Biochemist: A lone lysine sits among the largely nonpolar residues of this site. What protein does it belong to?

Structural biologist: The target is a Streptomyces member of the haloacid dehalogenase superfamily, subfamily IA, variant 3. However plausible, the structures and outcomes here are all predictions, not measurements.

Biochemist: The target sequence is: MPFALVSASPRSVVDAVVAGSLAGVDFAFTLSADDTVRTKPHPDPYRTAAERFAADPAACVAVEDSPDGTASADAAGCAVLVVPSLLPVAPGRGRTFARSLEEVDLGVLSDCLRRP

The starting minibinder, of 84 residues, is: MSLVEEARRLVEAGATFAEMSRVLARVRDPEERREVRRIFREYLRSKGFRDVLFLPYIRPDGSRAVNILFFFDGPFDNIIIVLQ

The first step changes the binder's Asp51 to Gly. What happens?

Structural biologist: Asp51, on the first strand, hydrogen bonds to the target's Ser100 and the backbone of Leu101. The variant is inferior by the score, so the starting design remains the current lead. No reliable pose emerges, but glycine has no side chain to make such bonds.

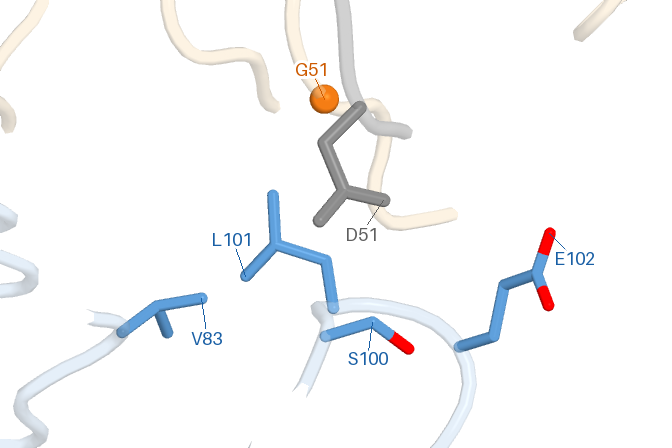
Asp51 to Gly near target Ser100 and Leu101, with the old side chain gray, the new residue orange and the target's residues blue. The close-ups each come from a single predicted structure, whose polar contacts are dashed; only those that persist from model to model count as bonds in the text.

Biochemist: What about Ile81 to Leu with Gln84 to Leu?

Structural biologist: Ile81, on the third strand, touches target Met1 and Leu109 and pairs backbones with Val61, while terminal Gln84 has no steady partner. The pair is superior by the score and is carried forward. Both leucines only graze the target, and binder Asn78 loses its backbone bond to target Val6, so the contacts don't explain the gain.

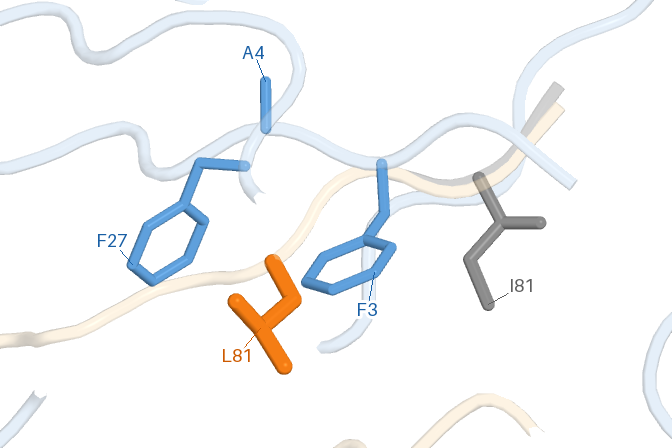
Ile81 to Leu near target Phe3, Ala4 and Phe27, with the old binder laid onto the new pose.

Biochemist: And Asn67 to Gln with Phe70 to Tyr?

Structural biologist: Both lie on the second strand, Asn67 against target Phe3, and Phe70 against target Leu22 and Val25. By the score, this is far inferior to the current lead, and its placement is uncertain. A hydroxyl may be unwelcome on that nonpolar patch, though either substitution could be responsible.

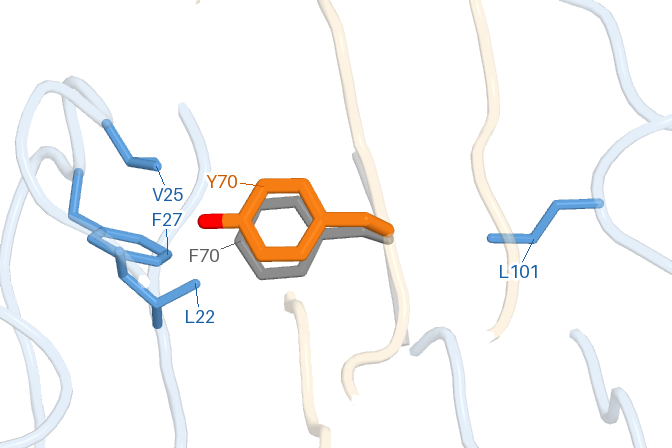
Phe70 to Tyr beside target Leu22, Val25 and Phe27.

Biochemist: How does Leu69 to Pro with Leu83 to Gln fare?

Structural biologist: Leu69, on the second strand, rests on target Phe3, and Leu83, on the third, brushes the target's first two residues, Ala59 and Cys60. The result is inferior by the score. Pro69 still meets Phe3, and Gln83 gains a backbone bond to target Pro2. Proline lacks an amide hydrogen and may disturb its strand, but its effect isn't isolated.

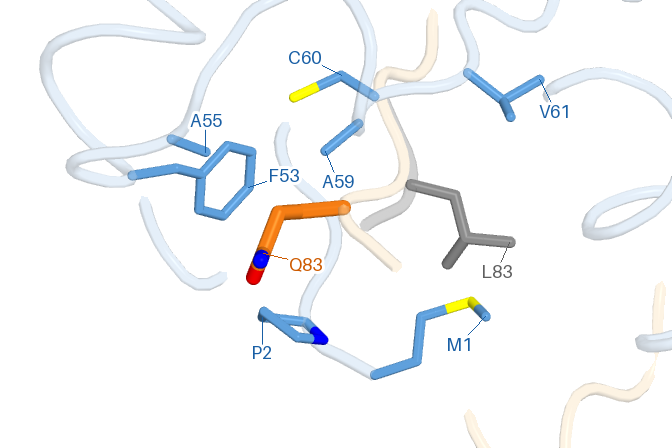
Leu83 to Gln among target Pro2, Phe53, Ala55 and Cys60.

Biochemist: Next is Leu55 to Tyr with Phe76 to Ile. Where do they sit?

Structural biologist: Leu55, on the first strand, nestles among target Met1, Asp105, Leu106 and Leu109. Phe76, in a loop, covers target Ser9, Val13 and Val17. This step comes out far inferior by the score, with no dependable pose. Tyrosine may crowd its site, or isoleucine's branching near the backbone may suit the loop poorly.

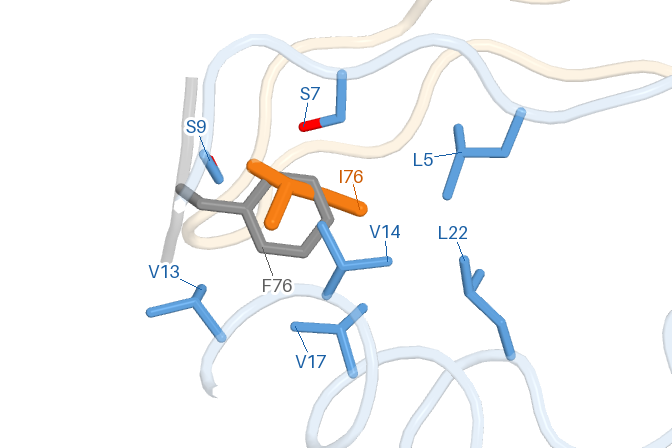
Phe76 to Ile near target Ser9, Val13 and Val17.

Biochemist: What does Leu53 to Val do?

Structural biologist: Leu53 reaches from the first strand to target Leu101 and Val104. Valine is far inferior by the score. It keeps Leu101 but loses Val104, which suggests that nonpolar character alone is insufficient and leucine's extra length matters.

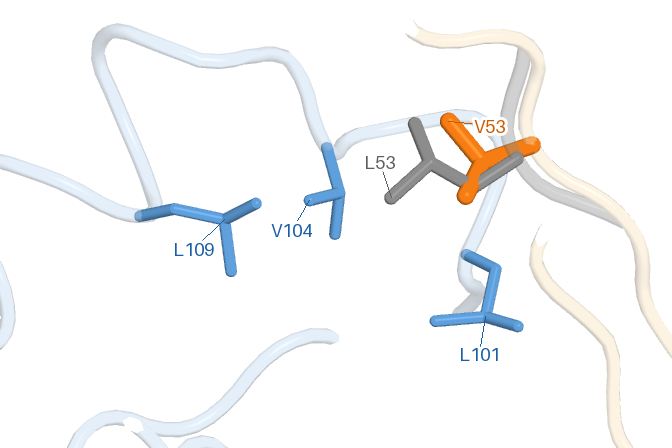
Leu53 to Val facing target Leu101, Val104 and Leu109.

Biochemist: And Asp51 to Leu with Pro56 to Ile?

Structural biologist: Asp51 still bonds to target Ser100 and Leu101, while Pro56, on the same strand, skims target Leu106. The score makes this pair far inferior, and the binder cannot be placed with confidence. Leucine's side chain cannot hydrogen bond, a likely cost, although losing the proline may contribute.

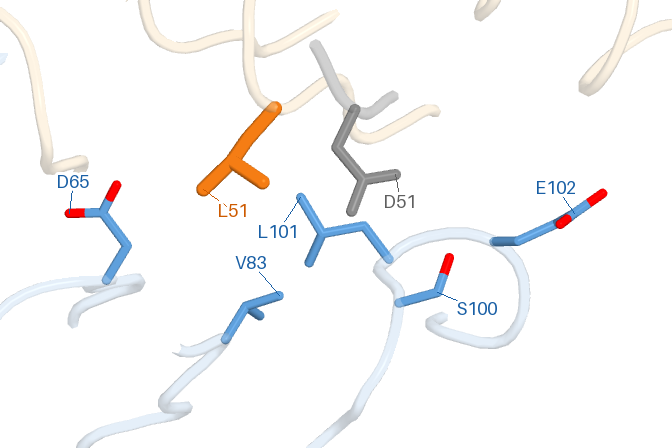
Asp51 to Leu near target Ser100, Leu101 and Glu102.

Biochemist: What comes of Phe70 to Val with Ile80 to Met?

Structural biologist: Phe70 lies on target Leu22 and Val25, and Ile80, on the third strand, lightly touches target Ala4, Tyr46 and Val63. The combination is far inferior by the score. Without a trustworthy pose, I can only suggest that valine is too small to cover phenylalanine's patch; methionine may share the blame.

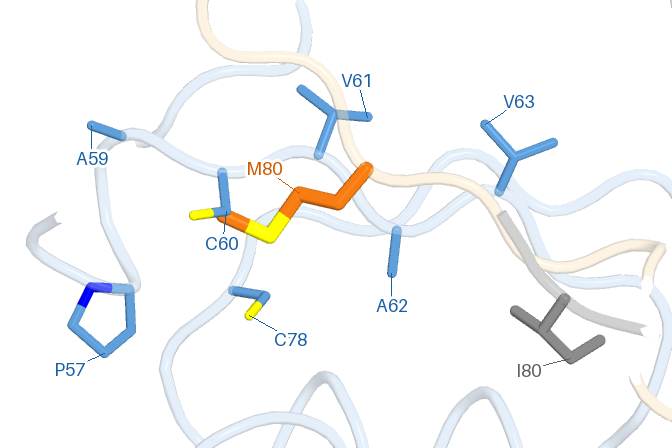
Ile80 to Met near target Cys60, Val61 and Val63, with the variant laid onto the earlier design's pose.

Biochemist: How about Arg41 to Tyr with Phe72 to Ile?

Structural biologist: Arg41, on the third helix, forms a salt bridge with target Glu102. Phe72, on the second strand, contacts target Val17, Ser21 and Leu22. By the score, the variant is inferior. Tyr41 hydrogen bonds to Glu102, but the salt bridges from both Arg41 and binder Arg45 vanish, and Ile72 hardly reaches the target. Lost charge pairing or lost packing could each account for it.

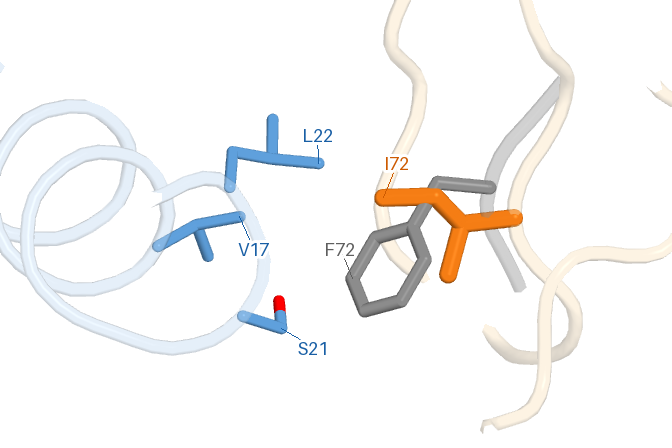
Phe72 to Ile beside target Val17, Ser21 and Leu22.

Biochemist: Then comes Asn78 to Ser with Ile79 to Asn. What happens there?

Structural biologist: In the current lead these loop residues make only glancing contact, Asn78 with target Asp65 and Ile79 with target Leu5. The pair is far superior by the score and becomes the current lead. Ser78 merely brushes Leu5, but Asn79 pairs backbones with target Val6 and hydrogen bonds to the lone lysine, Lys40, plus Glu64, Asp65 and the backbone of Val63. An amide both donates and accepts hydrogen bonds, which probably suits this charged cluster, though neither substitution is tested alone.

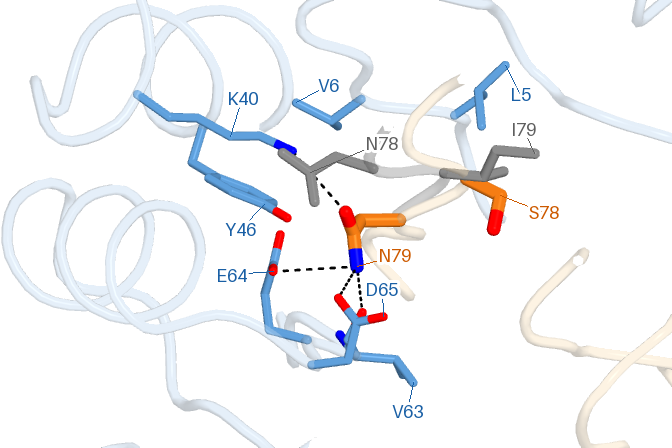
Asn78 to Ser and Ile79 to Asn near target Val6, Lys40, Glu64 and Asp65.

Biochemist: On that design, what does Asp51 to Ser do?

Structural biologist: Asp51 retains its bonds to target Ser100 and Leu101, close to the like charge of Glu102. Serine proves far inferior by the score. It keeps the bond to Leu101's backbone but loses Ser100. Engaging both residues seems to be worth any repulsion from the glutamate.

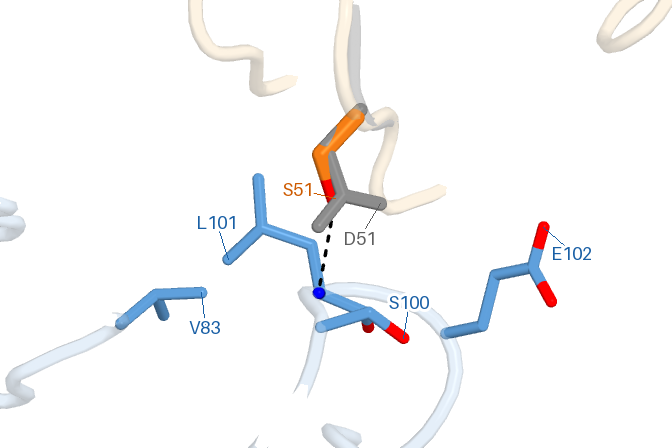
Asp51 to Ser beside target Ser100, Leu101 and Glu102.

Biochemist: And Ile80 to Trp with Leu83 to Val?

Structural biologist: Ile80 now rests on target Phe3 and pairs backbones with Val63. Leu83 pairs with target Pro2 and touches Phe53, Ala55 and Ala59. Against the current lead, this is far inferior by the score. Trp80 adds contacts with target Ala4, Leu5 and Phe27, but Val83 loses Ala59, and binder Asn79 loses its bond to Val63. The strand may be sitting less comfortably.

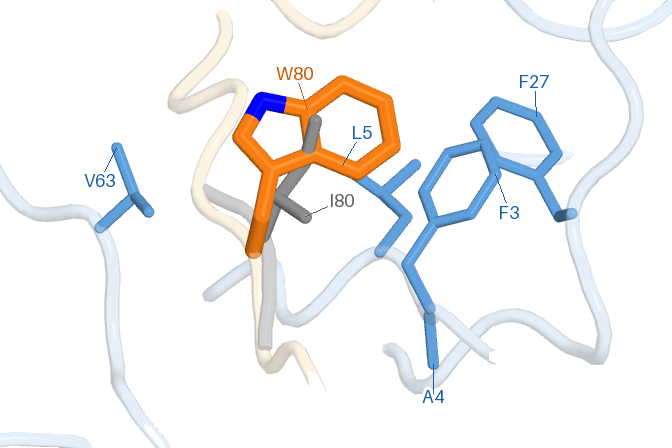
Ile80 to Trp among target Phe3, Leu5, Phe27 and Val63.

Biochemist: What about Ile80 to Trp alone?

Structural biologist: It replaces the same isoleucine at target Phe3 and Val63, and it too is far inferior by the score, so tryptophan suffices for the drop. The ring makes the same added contacts, while binder Leu81 slips off target Val61 in both variants. Its bulk probably displaces the strand, so touching more of the target need not help.

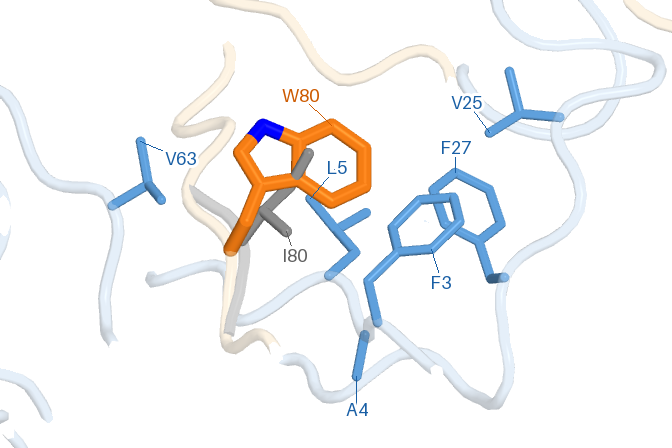
Ile80 to Trp near target Phe3, Ala4, Val25 and Phe27.

Biochemist: How does Phe72 to Thr fare?

Structural biologist: In the current lead, Phe72 lies against target Ser21 and Leu22. Threonine is inferior by the score. It only grazes Leu22, so, as with isoleucine, a smaller side chain seems unable to cover this surface.

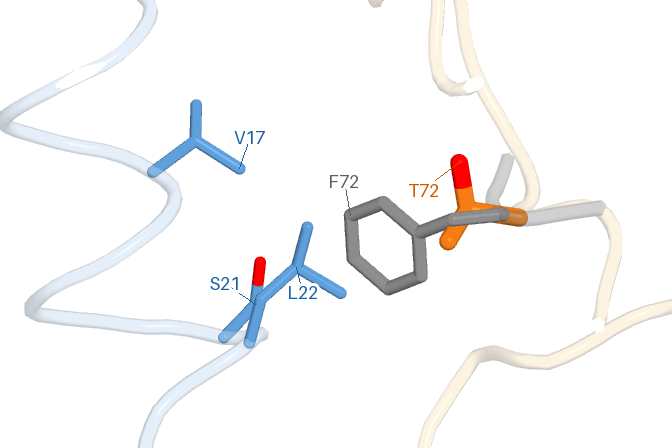
Phe72 to Thr facing target Val17, Ser21 and Leu22.

Biochemist: And Phe76 to Leu?

Structural biologist: The ring now touches target Leu5, Ser7, Ser9, Val17 and Leu22. By the score, leucine is superior, and it joins the current lead. It settles on the target's helical Val13, Val14 and Val17, while binder Phe72 and Pro75 also gain contact with Val17. Shape probably matters more than size, since the earlier isoleucine variant fares poorly, albeit with a second substitution.

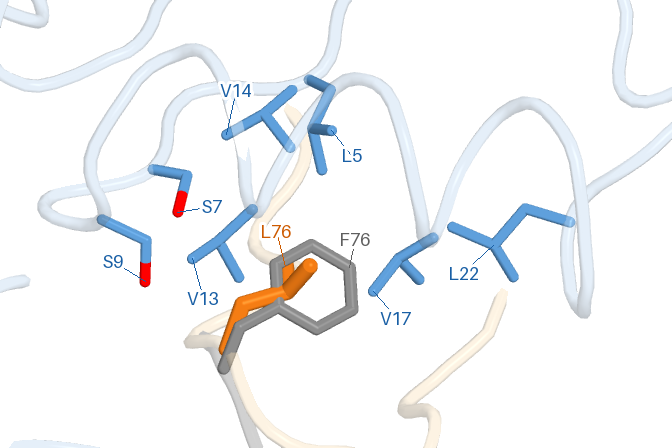
Phe76 to Leu beside target Val13, Val14 and Val17.

Biochemist: What happens with Phe72 to Met and Asp77 to Tyr?

Structural biologist: Phe72 spans target Val17, Ser21 and Leu22. Asp77, in the loop, forms a salt bridge with target Lys40 and hydrogen bonds to Ser7 and the backbone of Ala8. This step is far inferior by the score. Met72 loses Ser21, and Tyr77 keeps only faint contact. Losing the aspartate's polar network is a likely cause, though methionine may add to it.

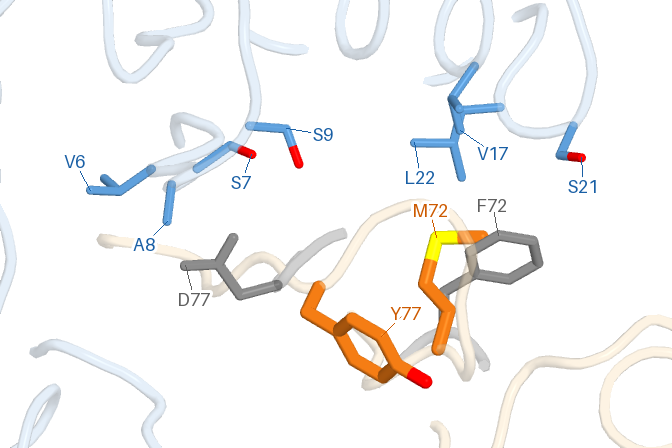
Asp77 to Tyr and Phe72 to Met near target Ser7, Ala8, Val17 and Leu22.

Biochemist: Which design is best overall?

Structural biologist: The one carrying Phe76 to Leu, Asn78 to Ser, Ile79 to Asn, Ile81 to Leu and Gln84 to Leu. It is far superior to the start by the score, with a confidently predicted interface. Its sequence is: MSLVEEARRLVEAGATFAEMSRVLARVRDPEERREVRRIFREYLRSKGFRDVLFLPYIRPDGSRAVNILFFFDGPLDSNILVLL

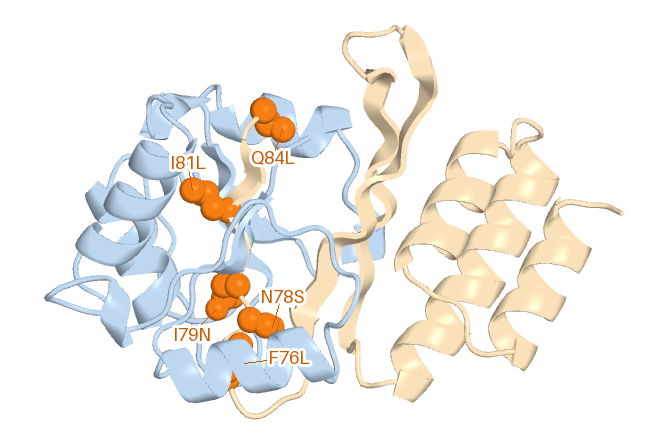
The whole final complex, with the target pale blue, the binder pale orange and side chains that differ from the start as orange spheres.

Biochemist: So what does this target want from a binder?

Structural biologist: The predictions favor a nonpolar stretch, binder positions 80 to 84, whose backbone bonds to target Pro2 and Ala4 on one side and Ala59, Val61 and Val63 on the other. Its pairing is shifted by one residue from the start, so binder Asn79 takes over the role of Asn78 at the target's charged cluster.

They also favor specific polar partners on the binder: Asp77 for target Lys40, Asp51 for target Ser100 and Leu101, and probably Arg41 and Arg45 for target Glu102. Nonpolar coverage comes from binder leucines at 53, 55, 76, 81, 83 and 84 and phenylalanines at 70 to 72, though several of these are never tested alone.

On the same predictions, avoid replacing the binder's Asp51, shortening Leu53, shrinking Phe72 or putting tryptophan at position 80.